# Mutating a minibinder against a HicB-like antitoxin

The target is a HicB-like antitoxin domain-containing protein from Chloroflexota.

Target sequence: MNMFTFTGILIREDQGYSSLCPELDIASVGKTPQEAKAMLLEAAALHLEGAIEDGLPYLRPVPVEADPRITEPDKVTEVFRFKVDVAVHAYA

Starting binder: ERRRLRGGLFPYGVLRAIGESIGVESYDELSPSEKDELFDRVVDASIEFAASLGVDVREEDFSRADFDRVPRAYFRRERRRRRRQ

This is the structural model for those sequences.
Amino acid sequence: MNMFTFTGILIREDQGYSSLCPELDIASVGKTPQEAKAMLLEAAALHLEGAIEDGLPYLRPVPVEADPRITEPDKVTEVFRFKVDVAVHAYA
Amino acid sequence: ERRRLRGGLFPYGVLRAIGESIGVESYDELSPSEKDELFDRVVDASIEFAASLGVDVREEDFSRADFDRVPRAYFRRERRRRRRQ
Repeated sequence: MNMFTFTGILIREDQGYSSLCPELDIASVGKTPQEAKAMLLEAAALHLEGAIEDGLPYLRPVPVEADPRITEPDKVTEVFRFKVDVAVHAYA
Repeated sequence: ERRRLRGGLFPYGVLRAIGESIGVESYDELSPSEKDELFDRVVDASIEFAASLGVDVREEDFSRADFDRVPRAYFRRERRRRRRQ
């Protein structure tokens, strides 16, 4: 069992929210801030567990030109940290 | 006008409905063409859901390689969750 900590960025949209994990280049959406965060957590956990199980690198940092904290700061409503608990298989 | 969003998106409800429909043990039994259809369905549903929120997501924004890993991980986590309950 491994715990990972990442950054979440919450972005206001016309009729909801989007979310981004910039270290993983994983995005999601939701009707509410809570939903967008929950969906991001699920997506990050699935990506992380799958990549680790396959022995692939999981970090995929977005470039600055794709980071809403830089490109669209007025739409960013929250920057938060979240933890992911991943069960992985041993591999040689 | 919709804001363009890049990156993978797998709506929780769609993944849950898929898991309830085909069961956690059945994903690895899907043929390559069945997995292709599943990917297309998830992409279409994700695009439609994002559009309802004013977010522009396109088919080319999804990674098939990421998707091939995601359902296995999803169903594995679902099995663990069910056993703890």

Every structure and binding outcome here is a computational prediction, not a measurement.

## A73V

Should we worry that A73V might wreck binding? No, it is predicted to improve it. In the binder's third helix, A73 rests against target L46 and E49. Valine keeps both contacts and probably fills the space better, while neighboring binder R72 gains a salt bridge to target E53. This design becomes the parent sequence.

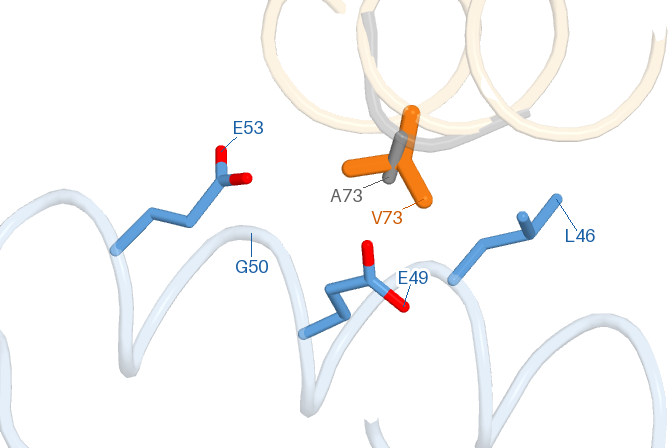
A73V, with the old side chain in gray, the new one in orange, and target L46, E49, G50 and E53 in blue. Throughout, dashed lines are the polar contacts of just the one model drawn; the text counts only contacts that most of the models share.

## G8N+G19T

Up, down or flat: how does G8N+G19T affect binding? Up, the prediction says. G8, in the binder's opening loop, only grazes target A27. N8 makes backbone hydrogen bonds with target D25 and A27, plus another to D25's backbone. Position 19, in the first helix, has no lasting target contact either way. The loop is the likelier explanation, though this pair cannot settle the credit. Both mutations carry forward.

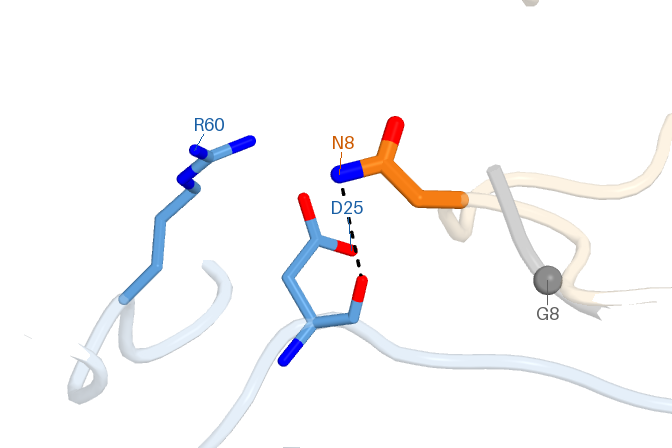
G8N beside target D25 and R60, with the old binder overlaid on the new pose.

## Y12K+L53H

If the parent sequence acquires Y12K+L53H, which way would binding move? Most likely far downward. Y12, in the binder's first helix, lies against target M39, E42 and L46. L53, in the second, nestles among target Q15, V29, G30 and K31. The mutant cannot be placed on the target with confidence. Making two hydrophobic contacts more polar plausibly undermines both, but either mutation could be responsible.

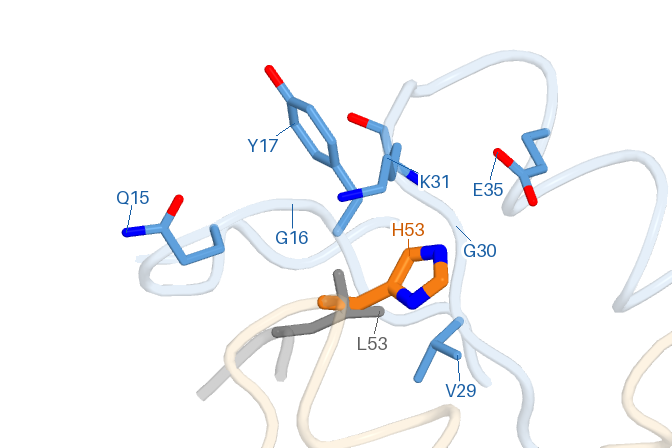
L53H with target Q15, V29, G30 and K31.

## R77A

Could R77A damage binding? Yes, it is predicted to become much worse. R77, in the binder's third helix, forms a salt bridge with target E49. Alanine has neither the charge nor the reach to replace it, and binder Y12 also loses touch with target M39.

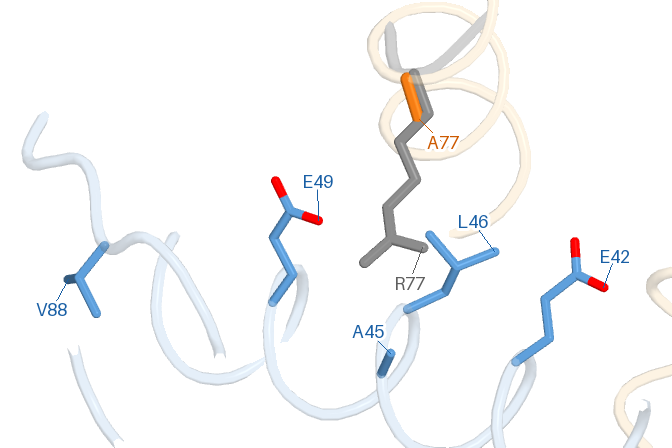
R77A with target E42, A45, L46 and E49.

## F62I

Does F62I send binding up, down or nowhere? Up, in the model. Neither residue at this binder loop position holds a contact with the target. Elsewhere, binder R3 gains packing against target I11 and binder R6 against target P68, although binder R69 comes near the like-charged target R60. Any benefit is probably indirect. F62I joins the parent sequence.

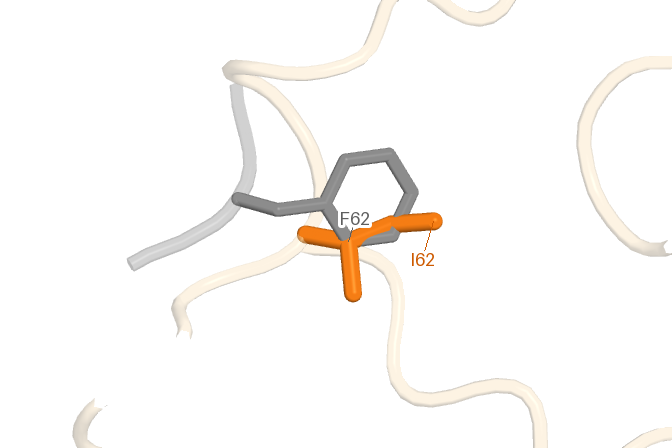
F62I, with no target residue close enough to draw.

## N8S

Suppose the parent sequence takes on N8S: where would binding go? Downward, most likely. Serine preserves the loop's backbone pairing with target D25 and A27 but loses asparagine's additional hydrogen bonds to D25, perhaps because it is too short. Binder Y74 also slips off target L46.

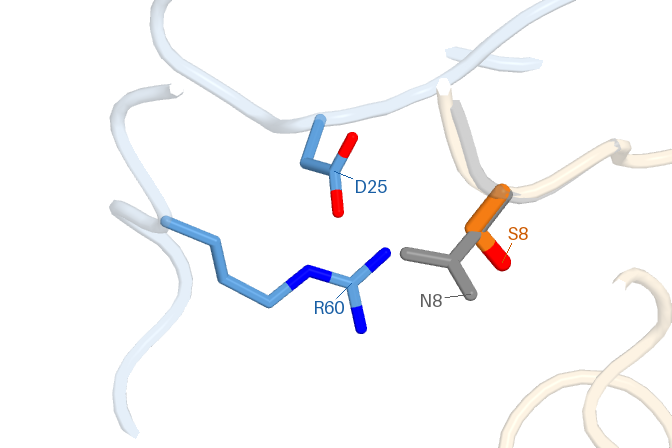
N8S beside target D25 and R60.

## L9F+D44E

Is L9F+D44E cause for concern? Yes, predicted binding falls sharply. Binder loop residue L9 sits on target S28, and phenylalanine extends that contact to A27 and V29. Position 44, in the second helix, stays off the target. However, binder R3, R6 and R77 lose their packing against target I11, P68 and L46, respectively. The ring may shift the pose, but its effect is not separated from D44E here.

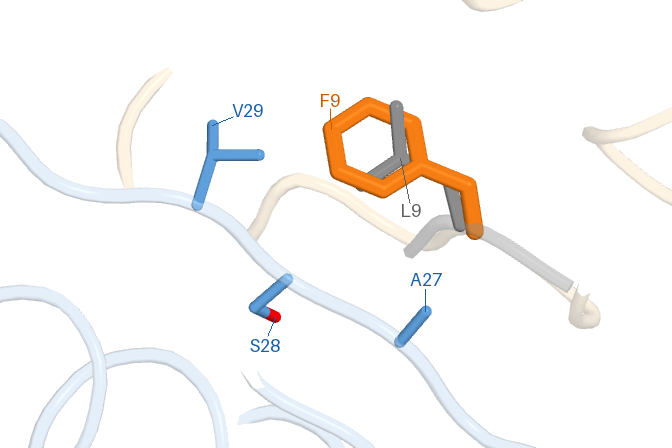
L9F with target A27, S28 and V29.

## V70A

Up, down or flat for V70A? The prediction is down. This residue in the binder's third helix touches target L46 before and after, and binder F10 now touches L46 too. Alanine probably covers that hydrophobic side chain less fully than valine.

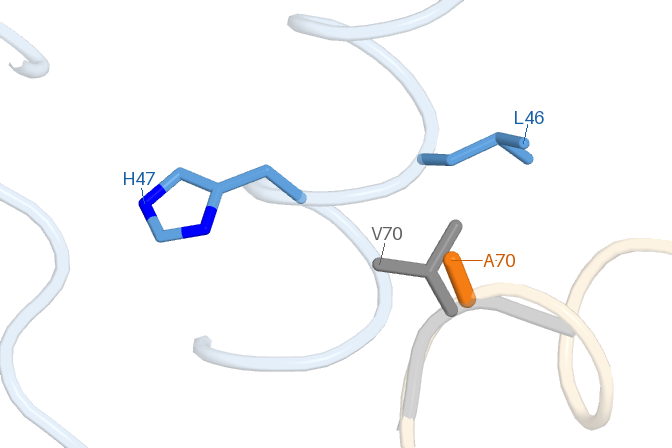
V70A with target L46 and H47.

## P11N

Which way would binding move with P11N? Probably downward. P11, in the binder's opening loop, makes no sustained target contact, and asparagine only brushes target V29. Binder F10 gains contacts with target S28 and L46, while binder R6 leaves target P68. Proline's rigidity may help hold this loop in shape.

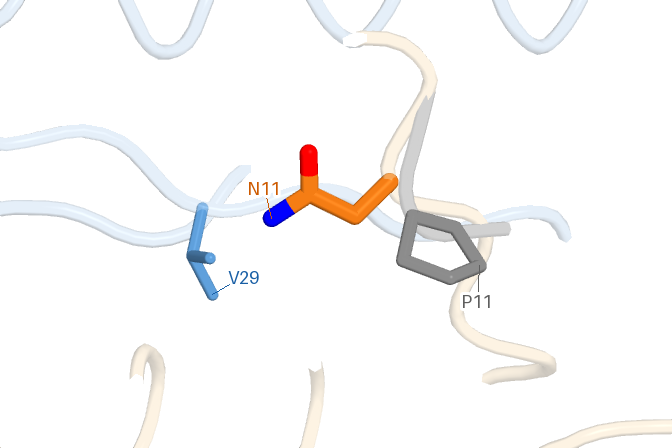
P11N near target V29.

## E20A

Might E20A hurt binding? Yes, it is predicted to weaken it. Neither glutamate nor alanine at this spot in the binder's first helix engages the target, so the contacts do not explain the loss.

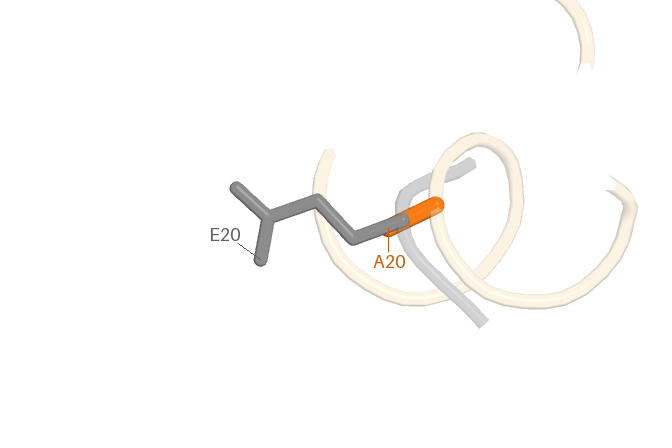
E20A, with no target residue within drawing range.

## L9F

With L9F alone, is binding up, down or flat? Down, as modelled. F9 keeps target S28 and adds V29, and binder R80 gains a salt bridge to target E49, yet binder R6 again loses target P68. Leucine seems the better fit for this loop. The drop is smaller than with L9F+D44E, suggesting that D44E adds to the harm there.

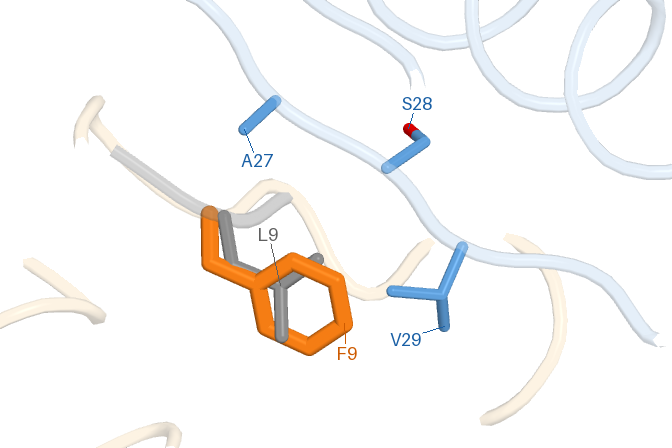
L9F with target A27, S28 and V29.

## V24I

If the parent sequence picks up V24I, where does binding head? Downward, most likely. This binder loop position stays clear of the target. Binder R80 gains a salt bridge with target E49, while binder R77 loses its packing on target L46. The larger side chain may subtly rearrange the binder, but the cause is unclear.

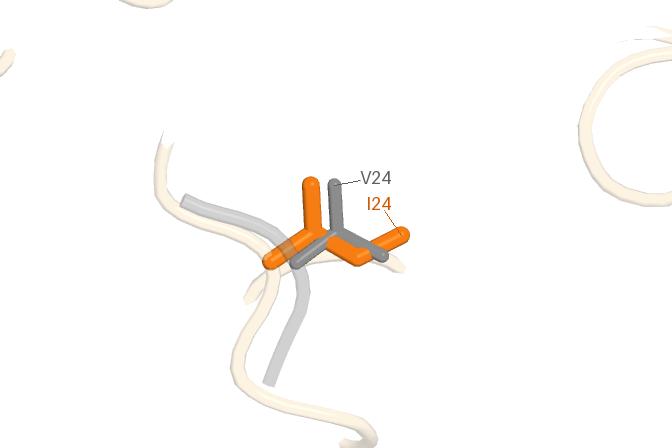
V24I, with no target residue near enough to show.

## V43A

Should V43A worry us? Yes, binding is expected to worsen. Position 43, in the binder's second helix, has no steady target contact before or after. Again, binder R80 gains target E49 as binder R77 loses target L46. Trimming valine may loosen the binder's own packing.

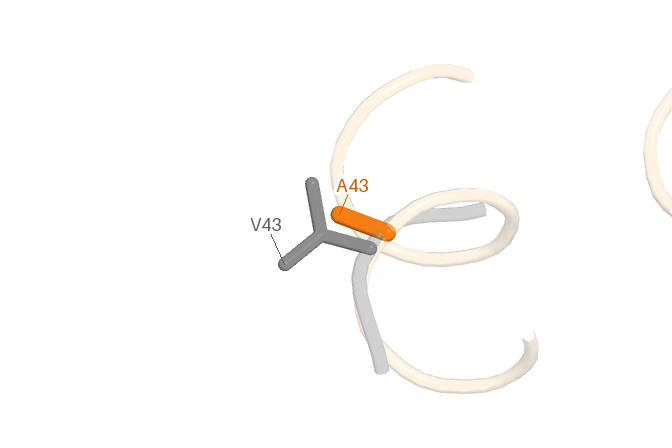
V43A, with no target residue close enough to appear.

## R83E

Does R83E move binding up, down or not at all? Down, by prediction. Neither residue at the end of the binder's third helix holds onto the target. That helix faces acidic target residues, so a charge reversal could be unfavorable at a distance, though no contact demonstrates this.

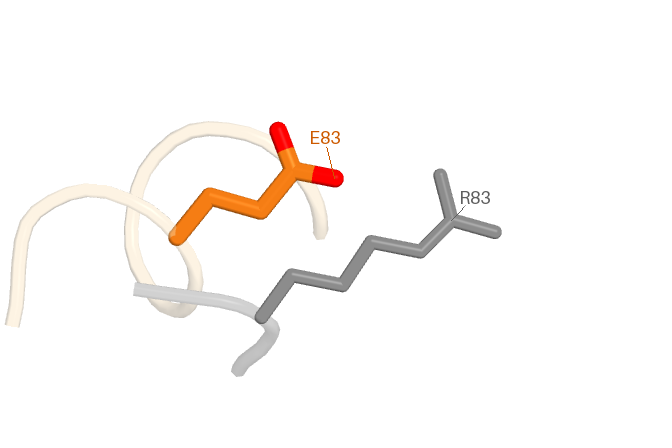
R83E, with no target residue in drawing range.

## N8L

Imagine N8L in the parent sequence: which way would binding go? Steeply downward, most likely. Leucine loses asparagine's hydrogen bonds with target D25 and A27 and merely skims A27 and S28. Binder R6 and L9 lose packing, and binder F10 loses its backbone hydrogen bond with target A27. Together with N8S, this suggests that asparagine's polar side chain helps secure the loop along the target strand.

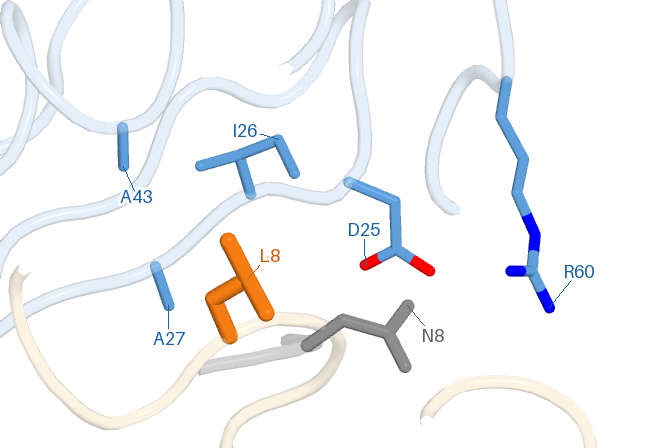
N8L with target D25, I26, A27, A43 and R60.

## L9F+L15A

Could L9F+L15A spoil binding? Yes, a large loss is predicted. F9 again touches target S28 and V29, while position 15, in the binder's first helix, stays off the target. Despite some new contacts, binder R6, R69 and Y74 lose target P68, L56 and L46, respectively. The result is worse than with L9F alone, so L15 may support the binder's fold.

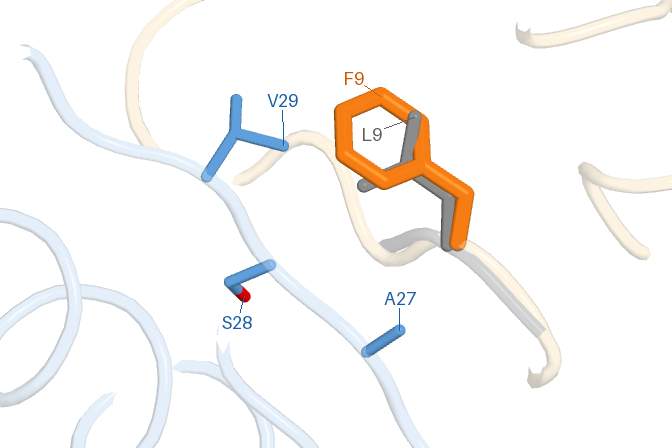
L9F with target A27, S28 and V29.

## R69T+R77L

Up, down or flat with R69T+R77L? Far down, in the prediction. In the binder's third helix, R69 lies across target G50, D54 and L56. Threonine escapes the like charge of target R60 but reaches only G50. L77 gives up the salt bridge to target E49 and hardly contacts L46. The latter change echoes R77A, though either mutation may contribute.

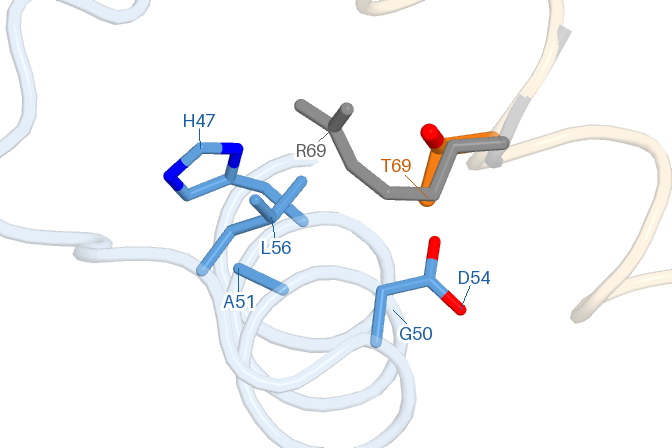
R69T with target H47, G50, A51, D54 and L56.

## What this target wants

The best design carries G8N+G19T+F62I+A73V. It is predicted to bind far better than the starting design, with a confidently modelled interface.

Final binder: ERRRLRGNLFPYGVLRAITESIGVESYDELSPSEKDELFDRVVDASIEFAASLGVDVREEDISRADFDRVPRVYFRRERRRRRRQ

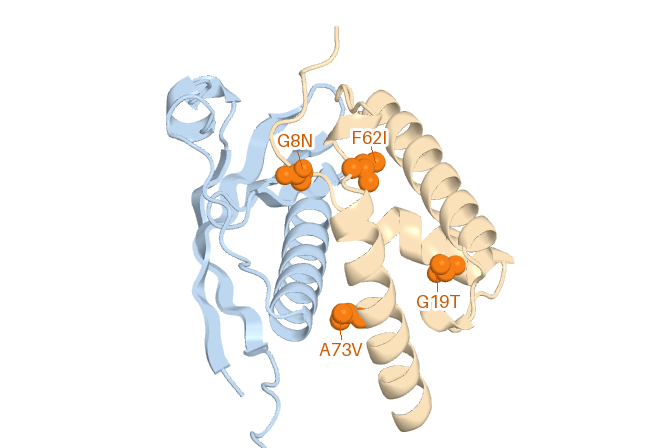
The final complex, with the target in pale blue, the binder in pale orange and side chains that differ from the start as orange spheres.

The predictions favor a binder loop that hydrogen-bonds along target D25 and A27, with asparagine at 8, leucine rather than phenylalanine at 9, and proline at 11. Nearby, binder R3 pairs with target E13 and E72.

They also favor hydrophobic cover for target L46, supplied by binder Y12, V70, V73 and Y74, with valine preferred over alanine at 70 and 73. Binder F49 and L53 cover target V29 and K31. Along the third helix, binder R72, R76 and R77 provide long, positive side chains for the acidic patch of target E49, E53 and D54, while binder D66 pairs with target R60.

The changes to avoid, on these predictions, are removing R77, putting leucine or serine at 8, and making 12 and 53 polar together. Positions away from the interface deserve care too: isoleucine is favored at 62, whereas E20A, V24I, V43A and R83E each lower predicted binding without any steady target contact.